A minibinder against heat shock protein HtrC

The starting design was a helical minibinder of 90 residues, set against a site made of strands and loops on heat shock protein HtrC from Enterobacterales.

Target sequence: MKQEVEKWRPFGHPDGDIRDLSFLDAHQAVYVQHHEGKEPLEYRFWVTYSLHCFTKDYEHQTNEEKQSLMYHAPKESRPFCQHRYNLARTHLKRTILALPESNVIHAGYGSYAVIEVDLDGGDKAFYFVAFRAFREKKKLRLHVTSAYPISEKQKGKSIMTPTY

Starting design: QKKINMDDVADLAELLVKSDVDDEDYDELFIDLFFLYITKSDPNKAWLKRKLKDAKGVLKKTEASKDAGSPDNKMIIKLAKKLIKILESQ

Predicted structure:
């Protein structure tokens, strides 16, 4: 069976501090559908987060810089990104829990995305979150494949791939 | 661009969730309903055409099954027909 990371070990940053990642541990999300004259309908998802939610392979970084930031996960290793970490710590779980109130768009075959606006109190900073939803053995799964900031120009160009 | 009727999606989702069918084709129909619910009925034309084709494929496959008359497969057929009707109303 395909297994995603359920508990994220902390990252020992080269600045000497430990970056806790437990806010990205797997969790349940319950979405409730309301319809007049009917009992509420619950969708219970088990949510997991990809390494890409807090890592980024920047072309401008030297190999030495990337190696010092490398986070080793079961499926792949990628350089830790403080900016993605900060955004995810602040916004990512809230964004996922609010999907029913969000403008969800198609991000490609089998993938969906949401774009949160005004990350910075009215400035044109946007948070792009891509995810897949599927069912395994009668259980609903939601896997967040990437989460990263985008500019207003990038928002206007629509879909971003998870590997970006 | 036509919008999917969310009352119809809500009715189908209720039937799907209360059904205790354990089948791969049923799982796929359920996910389609979830995404109709989440996207608030504004999917693009290419997605709609694909989902309509997929739902018709599930219907045809299940009706051709040697177990088509089973309670589970009867429910899958019912759900696929309802989804097709929702998607064709566009």
């Amino acid at each position: 069976m395909k297994q995603e990371v359920e508990k994220w070990r902390p990252f020992g940053h080269p600045d000497g501090d430990i970056r806790d990642l437990s806010f990205l541990d797997a969790h349940q999300a319950v979405y409730v559908q309301h319809h007049e004259g009917k009992e509420p309908l619950e969708y219970r998802f088990w949510v997991t987060y990809s390494l890409h939610c807090f890592t980024k392979d920047y072309e401008h970084q030297t190999n030495e810089e990337k190696q010092s930031l490398m986070y080793h996960a079961p499926k792949e290793s990628r350089p830790f990104c403080q900016h993605r970490y900060n955004l995810a710590r602040t916004h990512l779980k809230r964004t996922i829990l609010a999907l029913p109130e969000s403008n969800v768009i198609h991000a490609g075959y089998g993938s969906y995305a949401v774009i949160e606006v005004d990350l910075d109190g009215g400035d044109k900073a946007f948070y792009f979150v891509a995810f897949r939803a599927f069912r395994e053995k009668k259980k609903l799964r939601l896997h967040v494949t990437s989460a990263y900031p985008i500019s207003e120009k990038q928002k206007g160009k629509s879909i971003m791939t998870p590997t970006y | 661009q036509k919008k999917i009727n969310m009352d119809d999606v809500a009715d189908l989702a209720e039937l799907l969730v209360k059904s205790d069918v354990d089948d791969e084709d049923y799982d796929e129909l359920f996910i389609d309903l979830f995404f109709l619910y989440i996207t608030k009925s504004d999917p693009n034309k290419a997605w709609l055409k694909r989902k309509l084709k997929d739902a018709k494929g599930v219907l045809k496959k299940t009706e051709a099954s040697k177990d088509a008359g089973s309670p589970d497969n009867k429910m899958i057929i019912k759900l696929a027909k309802k989804l097709i009707k929702i998607l064709e109303s566009q």

The binder's second helix laid F30, I31, F34, F35 and I38 across a largely hydrophobic surface that included the target's Y43, F45, Y112 and F131. Its first helix formed salt bridges with the target's K38, while the loop after the second helix and the third helix reached the region around the target's H106. All structures and outcomes described here were computed, and none was measured in a laboratory.

The first variant changed F to L at position 35, where the ring had rested on the target's Y112, F131 and A133. It was about as good a predicted binder as the start, and was not kept. Leucine lost Y112 but held the other two, suggesting that a smaller hydrophobic group could serve here.

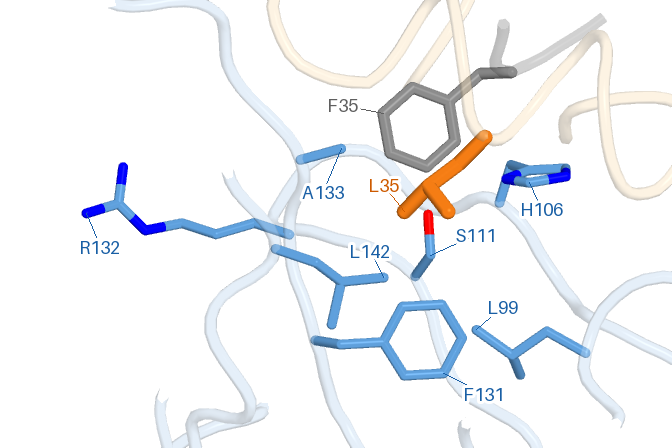
F to L at position 35 near the target's F131 and A133, with the old side chain gray, the new one orange and target residues blue. The close-ups each come from a single predicted structure, whose polar contacts are dashed; the discussion ignores those that don't recur across predictions.

Another variant combined D to N at position 7, E to R at 14 and R to K at 50. The original residues had, respectively, grazed the target's H35, paired with its K38 and leaned on its Y109. This was a poorer predicted binder. The asparagine hydrogen-bonded to H35 and the arginine reached the target's E39 backbone and L41, but these gains apparently did not offset losing the salt bridge and the Y109 contact.

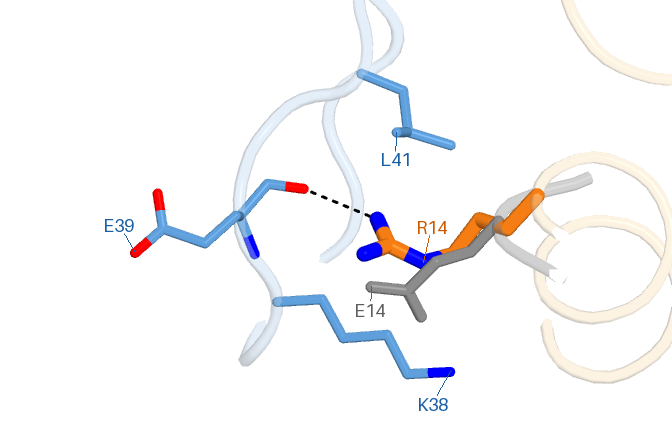
E to R at position 14, with the target's K38, E39 and L41.

Next came I to Q at position 31, which had touched the target's F134 and R135, and P to Q at 43, which had touched its H106. The result was a far poorer predicted binder that could not be placed reliably. A polar amide may suit the hydrophobic face badly, though either mutation could have contributed.

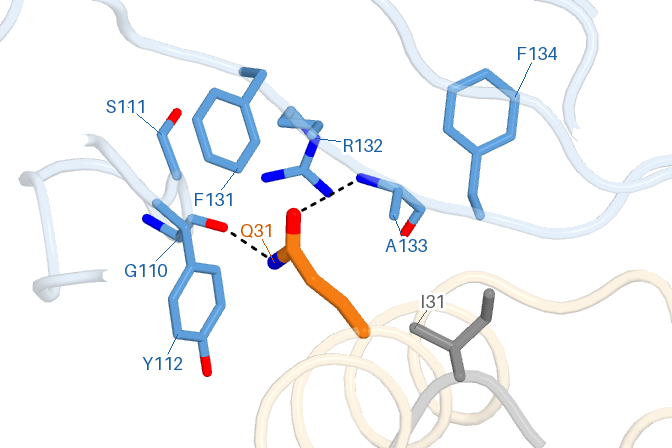
I to Q at position 31, with the target's Y112, A133 and F134.

A to K at position 10, against the target's H35, was paired with I to V at 31, against its F134 and R135. This variant was a poorer predicted binder, with an uncertain placement. Lysine may have crowded the histidine, or the shorter valine may have left a gap.

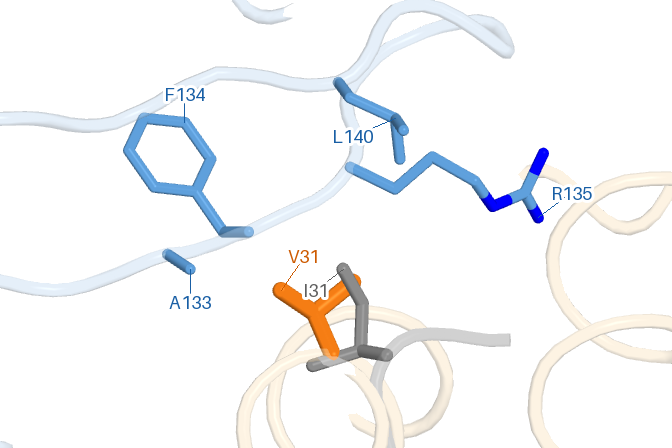
I to V at position 31, with the target's A133, F134, R135 and L140.

D to T at position 7 altered only a residue that brushed the target's H35. It gave a poorer predicted binder with no dependable binding geometry, a result that so faint a contact does not explain.

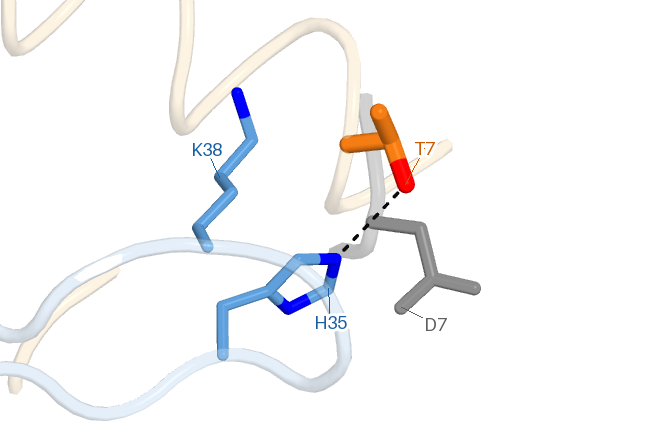
D to T at position 7, with the target's H35 and K38.

The following variant made D to K at position 7, V to Y at 17 and I to M at 38, replacing residues that had grazed the target's H35 and rested on its L41 and V104, respectively. It was a far better predicted binder and became the best design so far. The tyrosine spread over the target's L41, Y43 and L140, with a backbone hydrogen bond to its R135, and the methionine met its Y31, V32 and Q33. The lysine made no steady contact, and the binder's A10 and D11 lost theirs. Broader hydrophobic packing is a plausible reason, although no mutation was isolated.

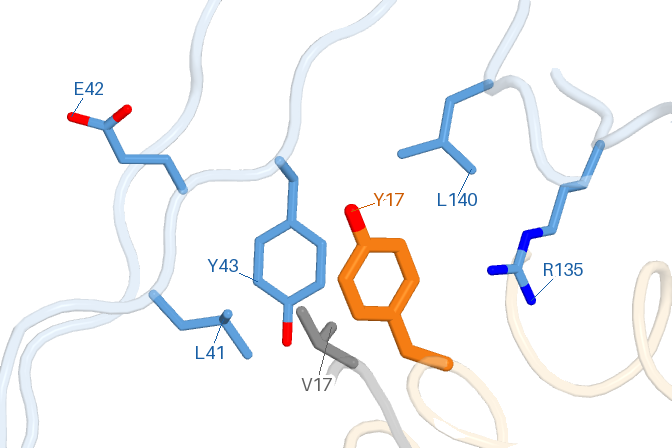
V to Y at position 17, with the target's L41, Y43, R135 and L140.

On that background, I to M at position 76 changed a fourth-helix residue with no steady target contact. The variant was a better predicted binder and was carried forward. Methionine also stayed off the target, so the contacts offer no explanation.

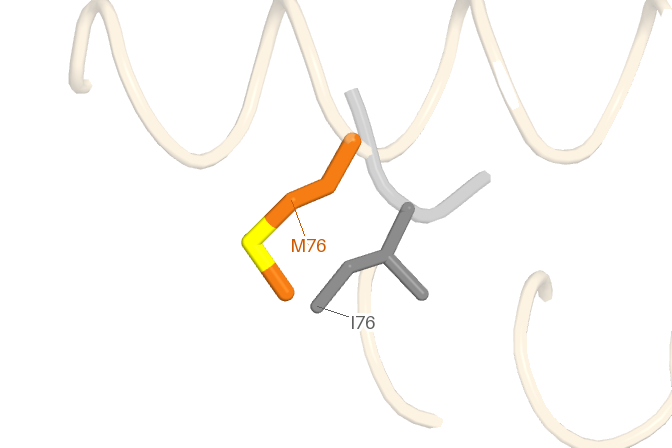
I to M at position 76, with no target residue near enough to be drawn.

L to V at position 16 was then combined with D to R at 22 and E to Q at 28. The leucine's backbone had bonded to the target's R135, while the two acids had skimmed its K138 and its Y109 and G110, respectively. This was a far poorer predicted binder. Valine kept the bond and glutamine gained one to the target's A133 backbone, but arginine brought positive charge close to R135 and K138. Repulsion may explain why the binder's S19 and V21 lost their backbone bonds to K138.

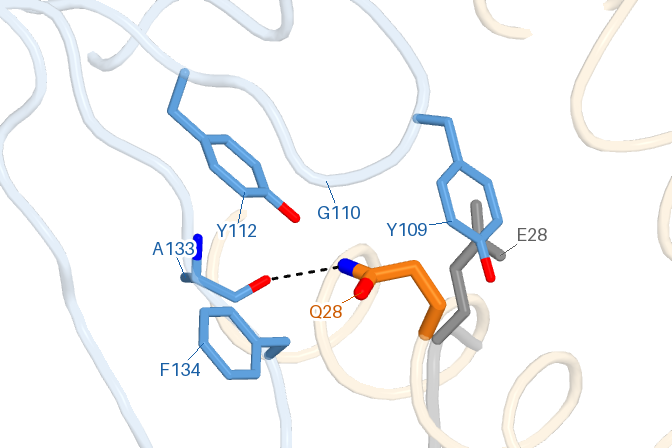
E to Q at position 28, with the target's Y109, G110 and A133.

A further variant made E to Q at position 14, V to D at 21 and W to Y at 47. The glutamate now touched the target's H35 and L41, the valine's backbone bonded to its K138, and the tryptophan lay on its H106 and T163. It was an equally good predicted binder, and was set aside. Most contacts survived and glutamine added a bond to the target's Q33, perhaps balancing the loss of T163 and some packing on L41.

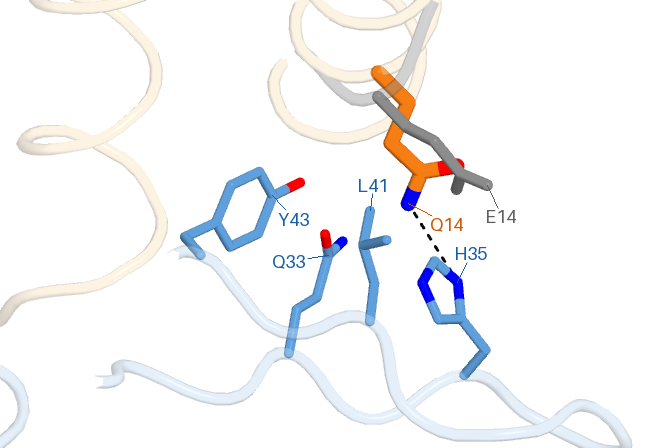
E to Q at position 14, with the target's Q33, H35 and L41.

S to T at position 19, F to Y at 30 and K to D at 40 came together. The serine's backbone had bonded to the target's K138, the ring had covered its Y43 and L140, and the lysine had run along its E101 to N103. The variant was a far poorer predicted binder, with no trustworthy placement. A hydroxyl in a hydrophobic contact or an acid beside E101 could each have been costly.

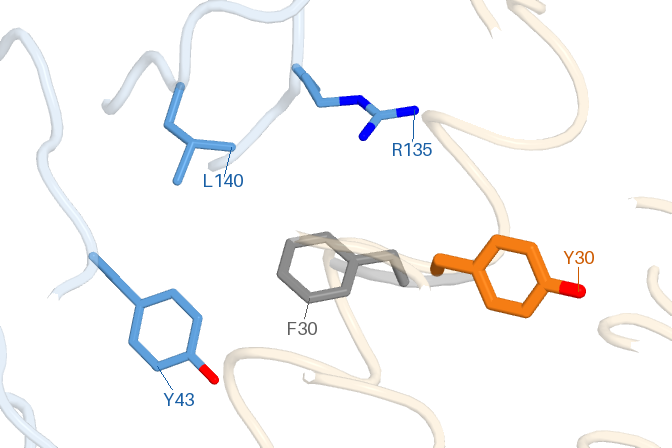
F to Y at position 30, with the target's Y43, R135 and L140.

Y to F at position 26, by now without steady contact, accompanied D to N at 27, which had formed a salt bridge with the target's R135. This produced a poorer predicted binder. Asparagine hydrogen-bonded to R135 instead, phenylalanine stayed off the target, and nearby contacts shifted without revealing a clear cause.

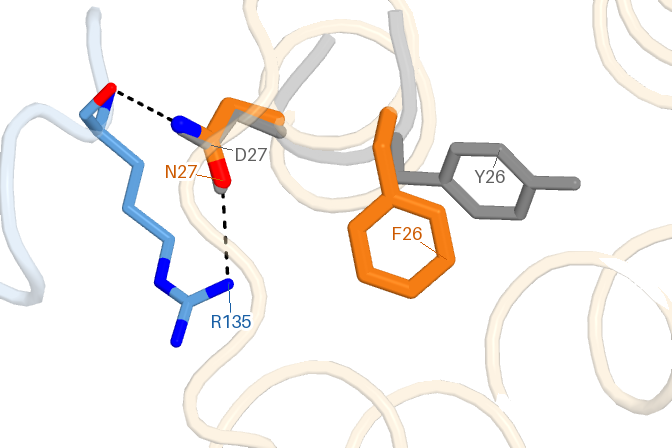
D to N at position 27 and Y to F at 26, with the target's R135.

D to N at position 27 was also tried with E to Q at 14 and W to F at 47, altering the partners of the target's R135, its H35 and L41, and its H106 and T163. The variant was a comparable predicted binder and was not adopted. The new residues retained R135, L41 and H106, which suggested that the salt bridge and the large indole were dispensable.

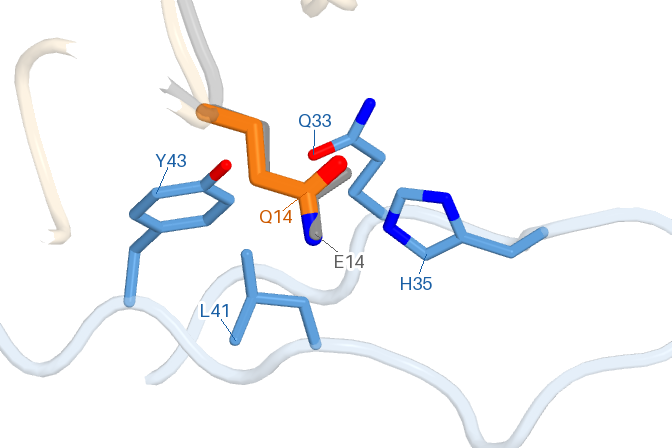
E to Q at position 14, with the target's Q33, H35 and L41.

The next set was D to L at position 22, I to M at 31 and S to D at 41. The aspartate had brushed the target's K138, the isoleucine sat among its F45, Y112, A133 and F134, and the serine touched its V104 and bonded to H106. This was a far poorer predicted binder. Leucine packed on K138, methionine kept isoleucine's partners, and the new aspartate held H106 but lost V104. So much persisted that the size of the decline remained unexplained.

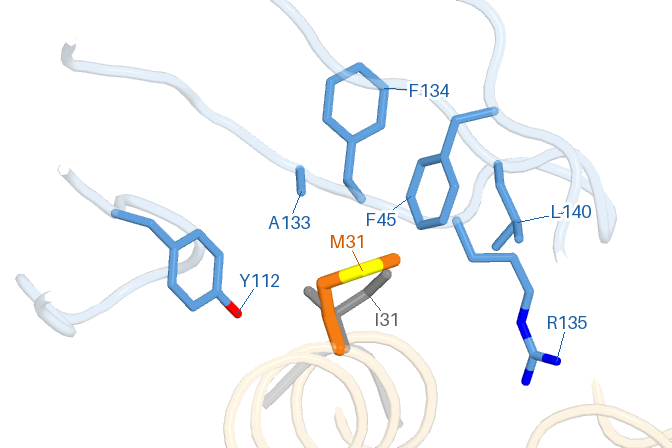
I to M at position 31, with the target's F45, Y112, A133 and F134.

D to N at position 27, the salt-bridge partner of the target's R135, was then made alone. It was neither a better nor a poorer predicted binder, and the best design so far stood. Asparagine still packed on R135 and bonded to its backbone, apparently an adequate exchange. This pointed to the change at position 26, alone or in combination, as the earlier pair's problem.

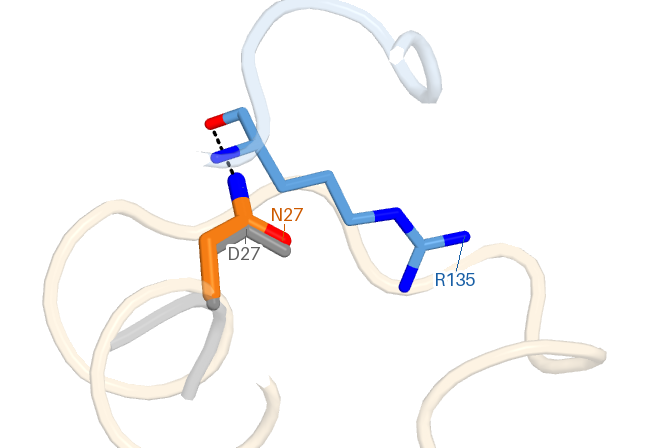
D to N at position 27, with the target's R135.

F to M at position 30 and I to T at 31 replaced neighbours covering the target's Y43 and L140 and its F45, Y112, A133 and F134. The variant was a far poorer predicted binder with no reliable placement. Losing a ring while adding a small polar residue probably disrupted the central packing.

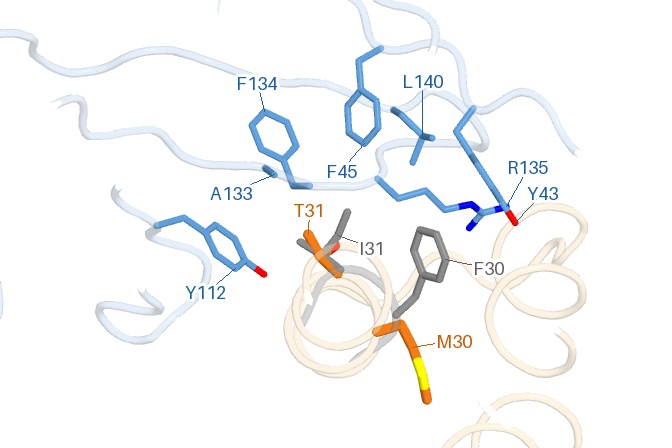
I to T at position 31 and F to M at 30, with the target's Y43, F45, Y112 and L140.

D to N at position 27, beside the target's R135, was next joined by M to E at 75, which had no steady target contact. This was a better predicted binder, and both mutations were kept. Asparagine packed on R135, and the binder's K40 gained a backbone bond to the target's V104. Since the asparagine alone had been neutral, the glutamate probably mattered, though indirectly, as it stayed off the target.

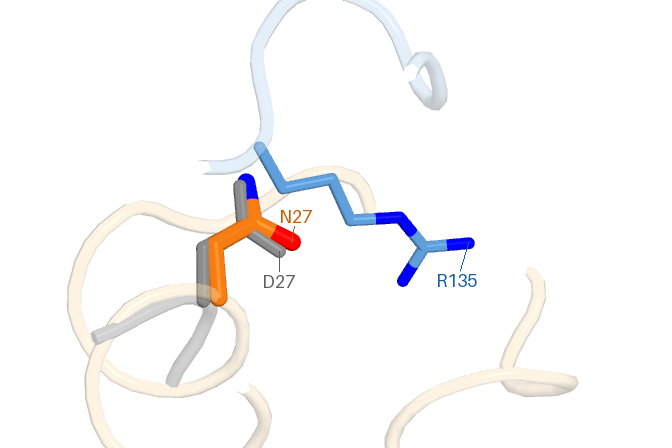
D to N at position 27, with the target's R135.

P to Q at position 43 and W to F at 47, both against the target's H106, were combined with I to V at 86, away from the interface. The result was a poorer predicted binder. Phenylalanine held H106, glutamine lost it, and valine made no contact. Because phenylalanine had been tolerated before, losing the rigid proline is a reasonable but unproven cause.

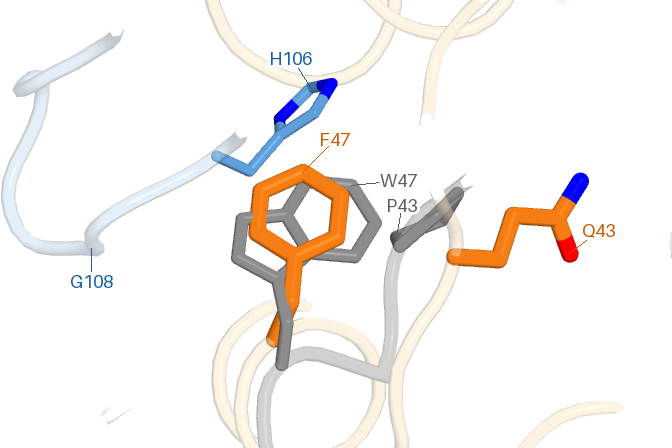
W to F at position 47 and P to Q at 43, with the target's H106 and G108.

L to V at position 36, which skimmed the target's H106, was paired with K to F at 40, which lay along its E101 and N103 and made backbone bonds with S102 and V104. This was a far poorer predicted binder. Valine still grazed H106, but phenylalanine lost all steady contact, suggesting that this polar loop suited the flexible, positive lysine better.

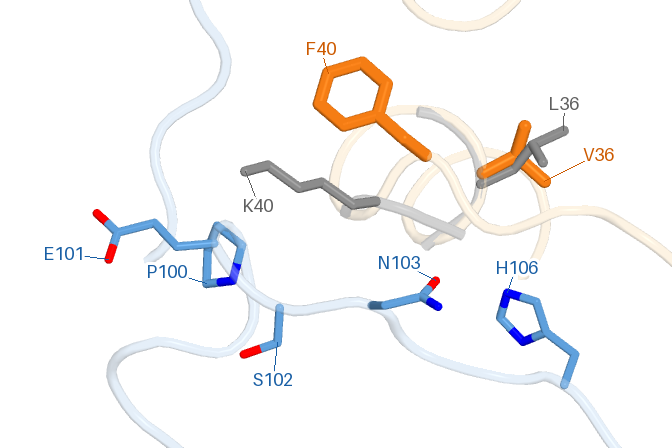
K to F at position 40 and L to V at 36, with the target's E101, S102, N103 and H106.

The best design overall carried K7, Y17, N27, M38, E75 and M76. It was a far better predicted binder than the start, with a confidently modelled interface.

Final design: QKKINMKDVADLAELLYKSDVDDEDYNELFIDLFFLYMTKSDPNKAWLKRKLKDAKGVLKKTEASKDAGSPDNKEMIKLAKKLIKILESQ

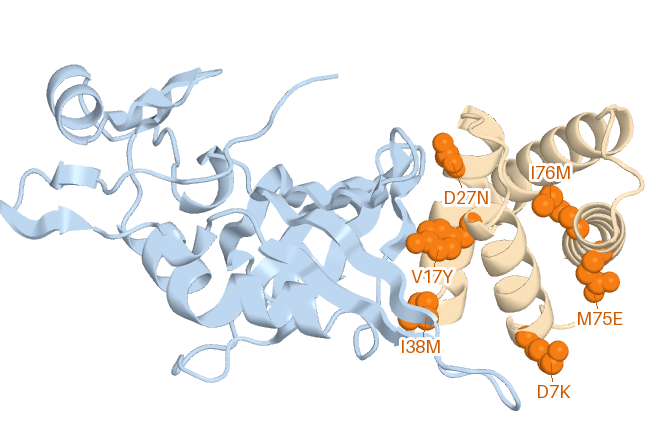
The final complex, with the target pale blue, the binder pale orange and side chains that differ from the start as orange spheres.

The predictions favor a hydrophobic centre built from the binder's F30, I31, F34 and F35, with leucine tolerated at 35, extended by tyrosine at 17 and methionine at 38. At the edges they favor lysine at 40 along the target's E101 loop, proline at 43 and an aromatic ring at 47 against its H106, and an acid or amide at 14 and 27. Away from the interface, they favor E75 and M76. They argue against replacing the binder's F30, I31 or K40 and against adding positive charge near the target's R135 and K138, although these cautions rest on variants with several mutations.